Engineer: One asparagine in a helix of the target, an HTH domain-containing protein from Eubacteriales, meets the nanobody's CDR3 through both packing and hydrogen bonds.

The target is: MEIFTSALYNALGVGHKNAQTRRELCKRLGCSDRMLRKGIEILRLDYAILSRDDGKGYYLPETTDAGRADAKRWSKRQDRRVQAIRAAQAGALKFATGWKEPKGIYGQISMFRDGGQRDGEGTEGKRKARRA

The starting nanobody is: EVQLVESGGGLVQPGGSLTLSCAASGSISSFNIVAWYRQAPGKKRELVAGIRSGGGTEYMDSVKGRFTISRDNAKNSVYLQMNSLRAEDTAVYYCAAFKMRDGSGGPAPQYWGQGTLVTVSS

Predicted starting complex, target first:
């Protein structure tokens, strides 16, 4: 794996304009997409390997103030993605703790997902439909 | 431009040995890595063994202890000694060489040989 990751590191271009897609890199290195993705993962433990916002490739940042700013912007994009993933899991985490999903305008959820009990205290008979 | 020429392929019985050679038209010391790949029929090309300019080597698990990669800078050649050959080692073997990135920021060049066929059969 060290030989492959060394070849991969040198196949990466410097600067945003020298970004290369996974397909291009696989062709250059004679490797599968899975091997390439593993190599990028390994290298990223120790090296800045940036990707374009448009998904059109990987590159190394320049060793300049502009390159450092680029790496910082890339890192902030990753932070925002992490925050979005955490936000997306909120409903599942609440459900796992036994929290009752709100009933509302989204229609009723099948009972197969609702293993909990309704809050059945003295409110009038019906609850609104459960949220999906 | 650099050319890589493989030789030494052929037909060999299981348990036999072959030595593959990769001769470079330019100085082999200019390459960061020289490696042997193989591609069996219907399979993806895979890295078999590699050698760094500093002499460090790496092997795929299935060939460790059977294959040895070496280099001879004076002859601009890299070798793959293949011992205890098995039917699953049947493939076209390719030499590949990878340079370090230069100061332009562009990706480092890669060079590939034409391949040499190794057949392991009774």
């Amino acid at each position: 794996m060290e030989i492959f990751t060394s070849a991969l590191y040198n196949a990466l271009g410097v600067g945003h304009k020298n970004a290369q897609t996974r397909r291009e890199l696989c062709k250059r290195l004679g490797c599968s997409d899975r091997m390439l993705r593993k190599g990028i993962e390994i290298l990223r433990l120790d090296y800045a390997i940036l990707s374009r916002d448009d998904g059109k490739g990987y590159y190394l940042p320049e060793t300049t103030d502009a390159g450092r700013a680029d790496a910082k912007r890339w890192s902030k994009r990753q932070d925002r993605r992490v925050q979005a993933i955490r936000a997306a899991q909120a409903g599942a985490l609440k459900f796992a703790t036994g929290w009752k999903e709100p009933k509302g305008i989204y229609g009723q959820i099948s009972m197969f997902r609702d293993g909990g009990q309704r809050d059945g205290e003295g409110t009038e008979g019906k609850r609104k439909a459960r949220r999906a | 431009e650099v050319q890589l020429v493989e030789s030494g392929g052929g037909l060999v019985q299981p348990g036999g040995s072959l030595t593959l050679s990769c001769a470079a038209s330019g100085s082999i010391s200019s390459f960061n890595i020289v490696a042997w790949y193989r591609q069996a029929p219907g399979k993806k090309r895979e890295l078999v063994a590699g050698i760094r300019s500093g002499g460090g080597t790496e092997y795929m698990d299935s060939v460790k202890g059977r294959f040895t990669i070496s280099r001879d800078n004076a002859k601009n050649s890299v070798y793959l000694q293949m011992n205890s050959l098995r039917a699953e080692d049947t493939a076209v073997y390719y030499c590949a060489a990878f340079k370090m990135r230069d100061g332009s920021g562009g990706p480092a060049p890669q060079y590939w040989g034409q391949g040499t066929l190794v057949t392991v059969s009774s």

Analyst: That is target N10, with each chain numbered sequentially, not by an antibody scheme. All structures and binding effects discussed here are predicted rather than measured. Each variant is built on and compared with the incumbent, the best design so far.

Engineer: Binder P107, in CDR3, rests against target A11, Q20 and R28. What does P107→N do?

Analyst: It ranks far lower than the start, and no reliable pose emerges. Proline probably supplies both a nonpolar surface and a backbone restraint that asparagine lacks.

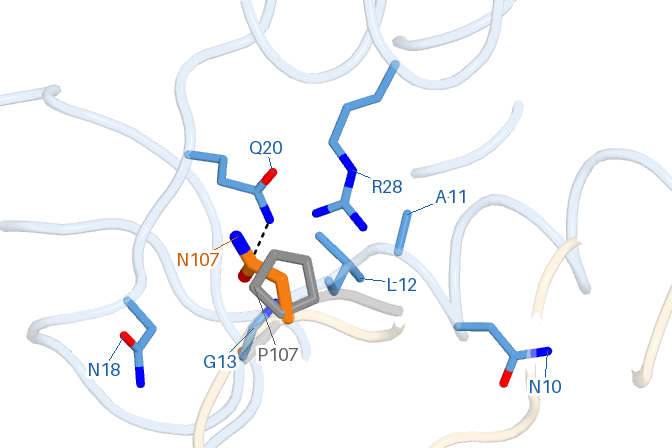
P107→N near target N10, A11, G13, Q20 and R28, with the old side chain gray, the new one orange and target residues blue. Here and below, any dashes link polar atoms that lie close in one sampled model; the text counts only contacts that most of the models share.

Engineer: Binder R101, also in CDR3, hydrogen-bonds to the backbone of target Y9 and L12, touches V14, and bonds to N10 through its own backbone. How does R101→A fare?

Analyst: It scores far below the incumbent, with its placement uncertain. Alanine cannot reach the target backbone, so the likely loss is arginine's hydrogen bonding at the helix end.

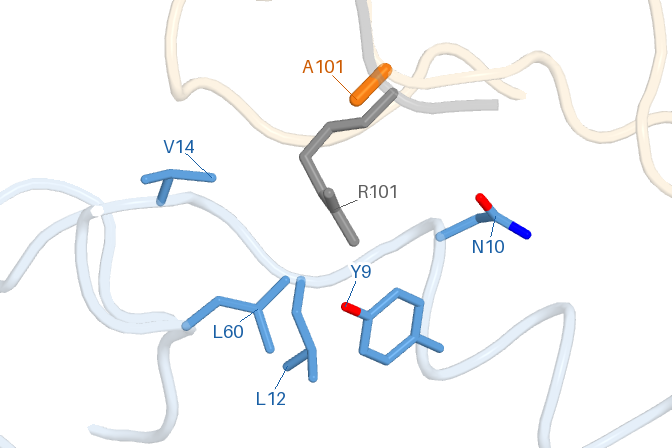
R101→A beside target Y9, N10, L12 and V14.

Engineer: And F98→L? That CDR3 phenylalanine lies against target A7 and L29.

Analyst: The variant ranks far lower and cannot be placed with confidence. Leucine is hydrophobic too, which suggests that the ring's size or shape matters on this patch.

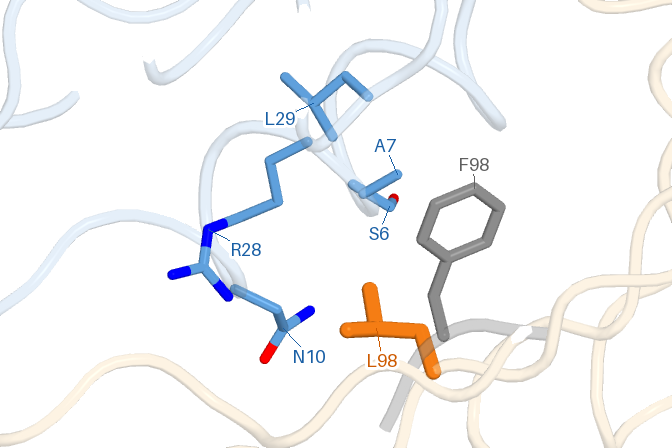
F98→L among target S6, A7, N10, R28 and L29.

Engineer: What about R101→E, at the arginine that bonds to the backbone of target Y9 and L12?

Analyst: It falls far below the incumbent, without a dependable pose. Arginine donates hydrogen bonds while glutamate accepts them, probably a poor match for backbone carbonyls.

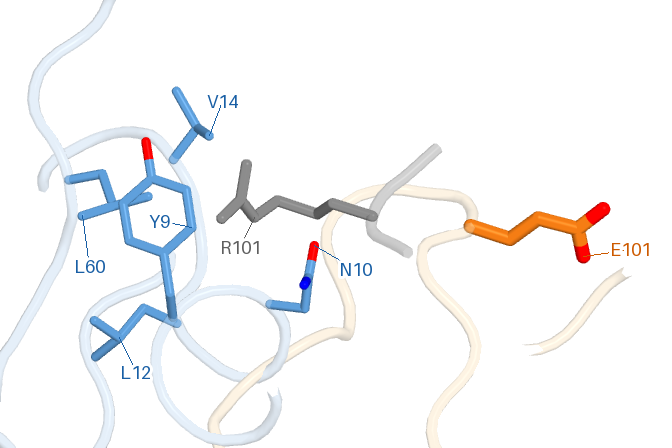
R101→E laid onto the earlier design's pose, with target Y9, N10, L12 and V14.

Engineer: Binder E58, in CDR2, lies against target M1, E2 and I3 and bonds to their backbone. Suppose E58→N comes with P107→S, replacing the proline next to target Q20.

Analyst: The pair ranks far lower, and its docking is unresolved. Glutamate's charge plausibly suits the start of the target helix, and serine may loosen CDR3, but neither mutation can be blamed alone.

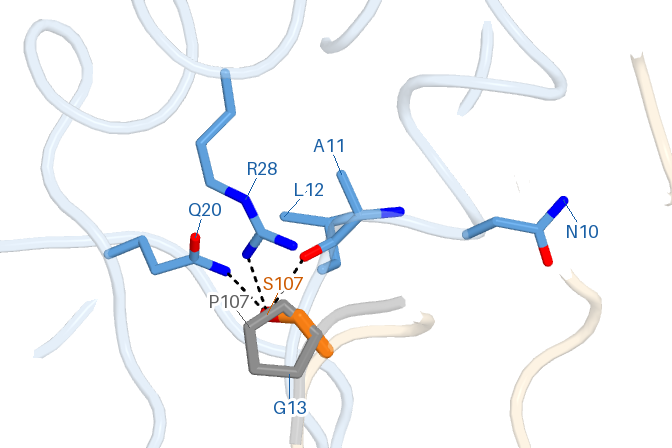
P107→S near target A11, G13, Q20 and R28.

Engineer: In CDR3, the backbone of G105 hydrogen-bonds to target V14 and N18. What happens with G105→A?

Analyst: It ranks about level, so the start remains the incumbent. The bond to target V14 survives while that to N18 goes. Binder R101 also loses its bond to target Y9, and binder P107 its contact with target Q20. The contacts don't explain why these losses cost so little.

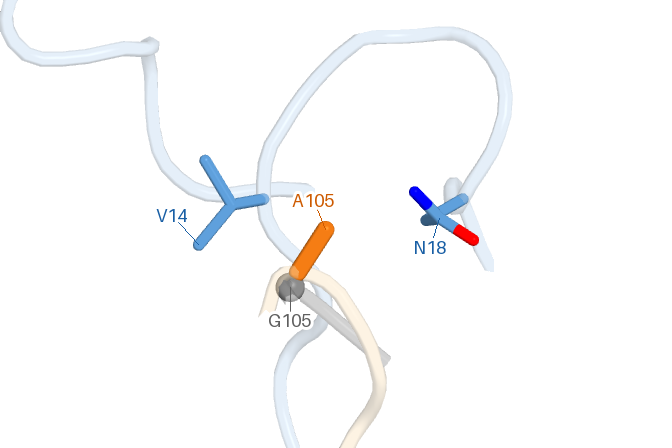
G105→A beside target V14 and N18.

Engineer: Take G105→T with P107→Y, changing the glycine bonded to target V14 and N18 and the proline against A11, Q20 and R28.

Analyst: Together they score far below the incumbent and yield no trustworthy pose. Bulkier side chains may disturb the loop's fit, though their separate shares are unknown.

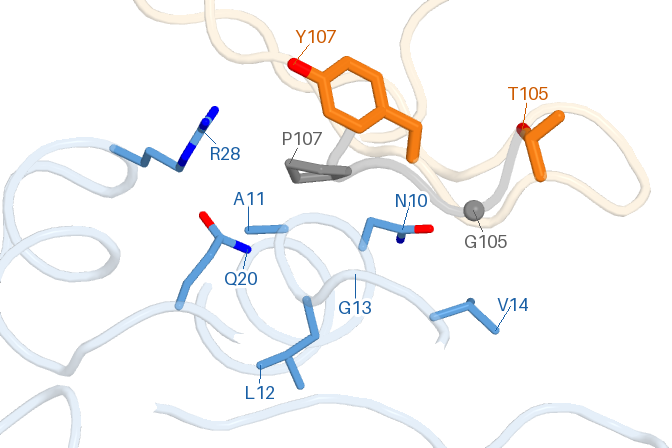
G105→T and P107→Y laid onto the earlier design's pose, with target A11, G13, V14, Q20 and R28.

Engineer: Binder Q110, late in CDR3, touches target R28 and hydrogen-bonds to it. Where does Q110→V land?

Analyst: It ranks higher and becomes the incumbent. Valine gives up the bond but stays against target R28, while binder P107 trades its R28 contact for target G13. A compact nonpolar group may suit the arginine's hydrocarbon stem better than a flexible amide does.

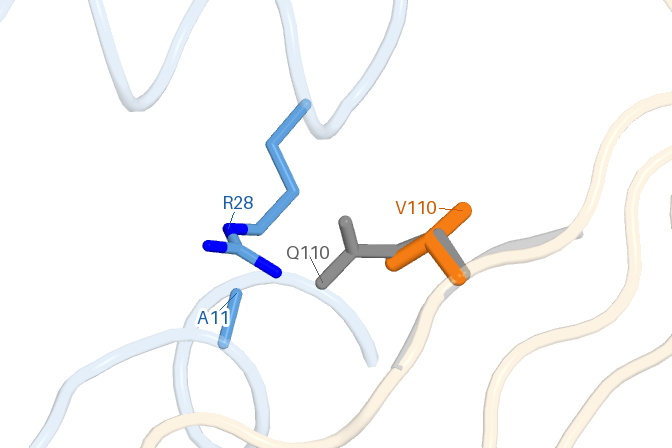
Q110→V beside target A11 and R28.

Engineer: With V110 in place, binder R101 still bonds to target Y9, N10 and L12. What does R101→F give?

Analyst: A variant that ranks far lower, with no clear binding arrangement. Phenylalanine's side chain has no hydrogen-bond donor, and bulk apparently cannot stand in for one.

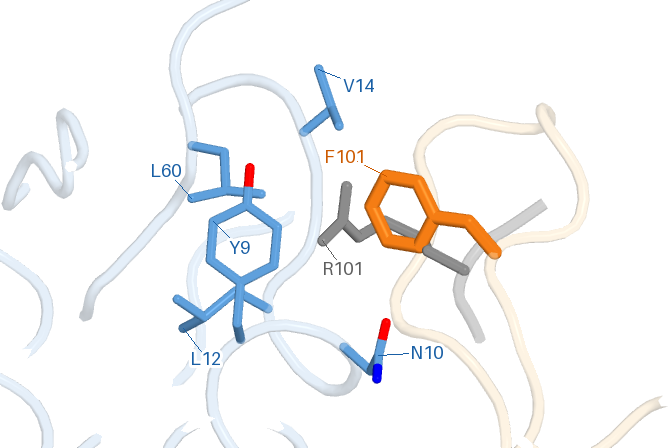
R101→F near target Y9, N10, L12 and V14.

Engineer: How about F98→M, replacing the ring that covers target A7 and L29?

Analyst: That scores below the incumbent. Methionine touches target A7, N10 and A11 but leaves L29. Binder P107 gains packing, yet binder N32 and R101 lose bonds to target S6 and N10, and binder I33 parts from target I3. As with leucine, the ring's shape seems hard to replace.

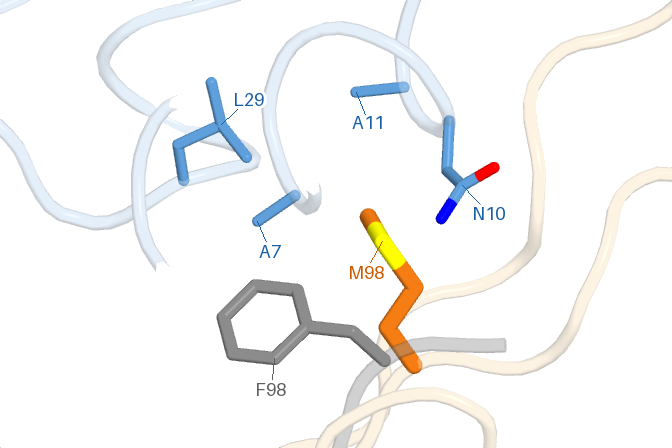
F98→M among target A7, N10, A11 and L29.

Engineer: In CDR1, N32 hydrogen-bonds to target S6. What follows from N32→W?

Analyst: The variant ranks lower. Tryptophan lies against target S6 and N10, and the backbone of binder K99 gains a bond to N10. But the S6 bond goes, as do bonds from binder R52 to target E2 and binder A108 to target N10. The added packing probably fails to repay those losses.

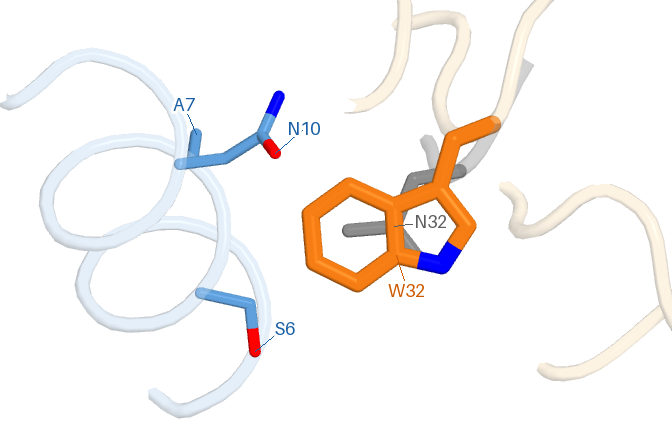
N32→W beside target S6, A7 and N10.

Engineer: And R101→H, where arginine reaches the backbone of target Y9 and L12?

Analyst: It scores far below the incumbent, leaving the pose in doubt. Histidine can donate a hydrogen bond, but it is shorter and mostly neutral. All the replacements so far point to a need for arginine's long, positively charged donor.

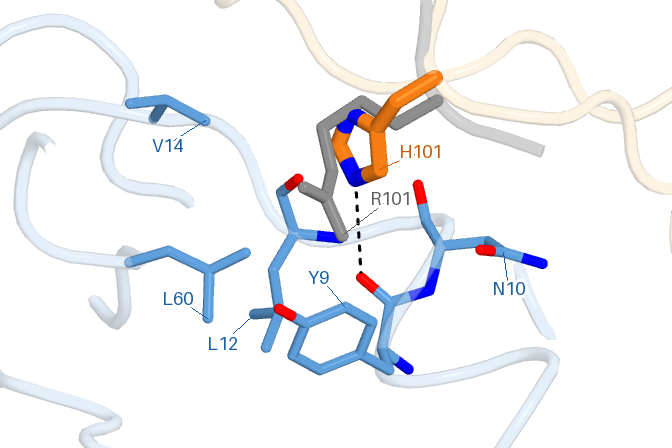
R101→H near target Y9, N10, L12 and V14.

Engineer: Binder G106, in CDR3, only grazes target G13 and N18. What does G106→L do?

Analyst: It ranks higher, so L106 joins V110 in the incumbent. Leucine makes the same marginal contact, so the interface doesn't explain the gain. Replacing glycine might reduce the loop's flexibility.

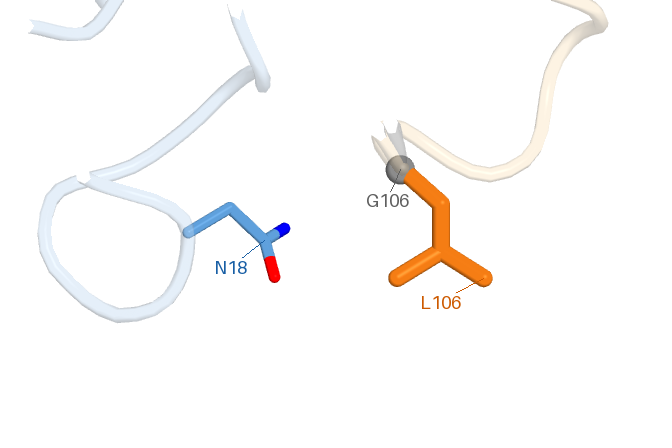
G106→L beside target N18.

Engineer: Binder P107 now sits against target G13 and Q20. How does P107→Y do by itself?

Analyst: It ranks lower than the incumbent. The nanobody adopts a different pose, with tyrosine against target E2 and its backbone bonded to S6 and N10. The original arrangement probably accommodates proline's small, rigid ring more readily.

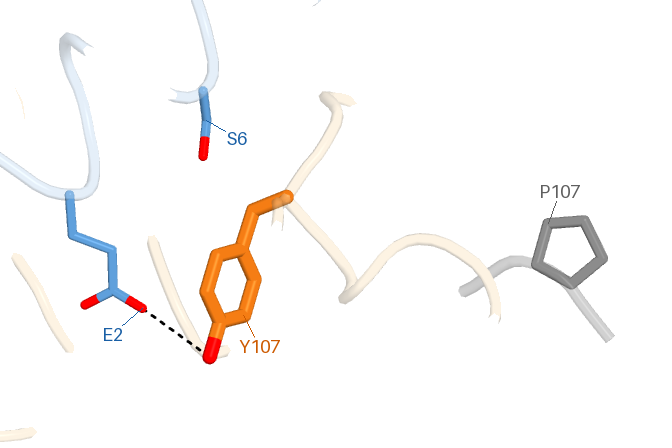
P107→Y with the old binder laid onto the new pose, beside target E2 and S6.

Engineer: In CDR3, M100 leans on target N10, and V110 on target R28. What about M100→F with V110→I?

Analyst: The pair scores above the incumbent, and both mutations are kept. Phenylalanine hardly reaches target N10, while isoleucine holds R28 and adds L29. That broader hydrophobic contact could explain the gain, but no variant separates the two mutations.

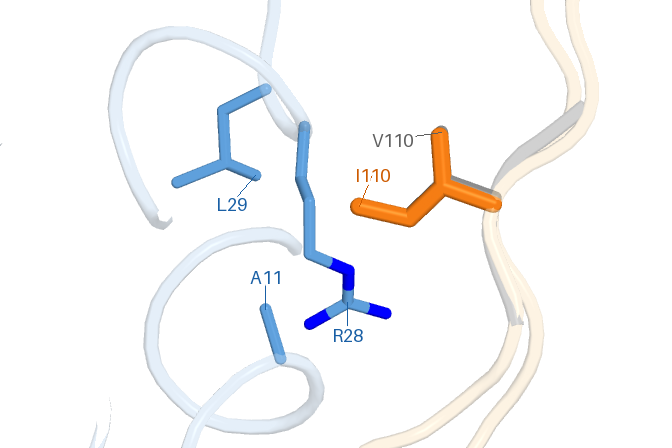
V110→I beside target A11, R28 and L29.

Engineer: Which design is best overall?

Analyst: That one, carrying M100→F, G106→L and Q110→I relative to the start. It ranks far higher than the start, and its interface is predicted with confidence.

Its sequence is: EVQLVESGGGLVQPGGSLTLSCAASGSISSFNIVAWYRQAPGKKRELVAGIRSGGGTEYMDSVKGRFTISRDNAKNSVYLQMNSLRAEDTAVYYCAAFKFRDGSGLPAPIYWGQGTLVTVSS

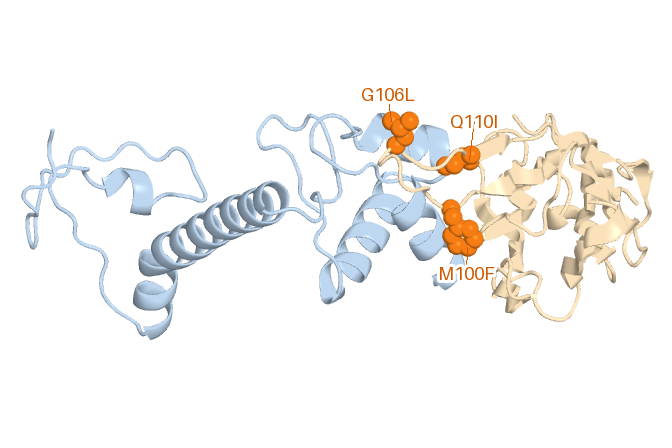
The whole final complex, with the target pale blue, the binder pale orange and side chains that differ from the start as orange spheres.

Engineer: So what does this target want from a binder?

Analyst: The predictions favor a CDR3 with arginine at 101 for the backbone of target Y9 and L12, phenylalanine at 98 across target A7 and L29, and proline at 107 against target G13 and Q20. They also favor a branched hydrophobic residue at 110 beside target R28, and leucine at 106 despite its scant contact. Position 105 takes glycine or alanine, while phenylalanine at 100 has support only alongside I110.

Outside CDR3, asparagine at 32, bonded to target S6, is preferred to tryptophan. Binder E58 holds the target's N-terminal backbone, though it is never varied alone. Binder I33 covers the target helix, and framework Y37 and W112 meet the region around target L29, all untested.

The changes to avoid, on these predictions, are shortening R101 or removing its donors, swapping the F98 ring for leucine or methionine, replacing P107, and trading the N32 hydrogen bond for bulk.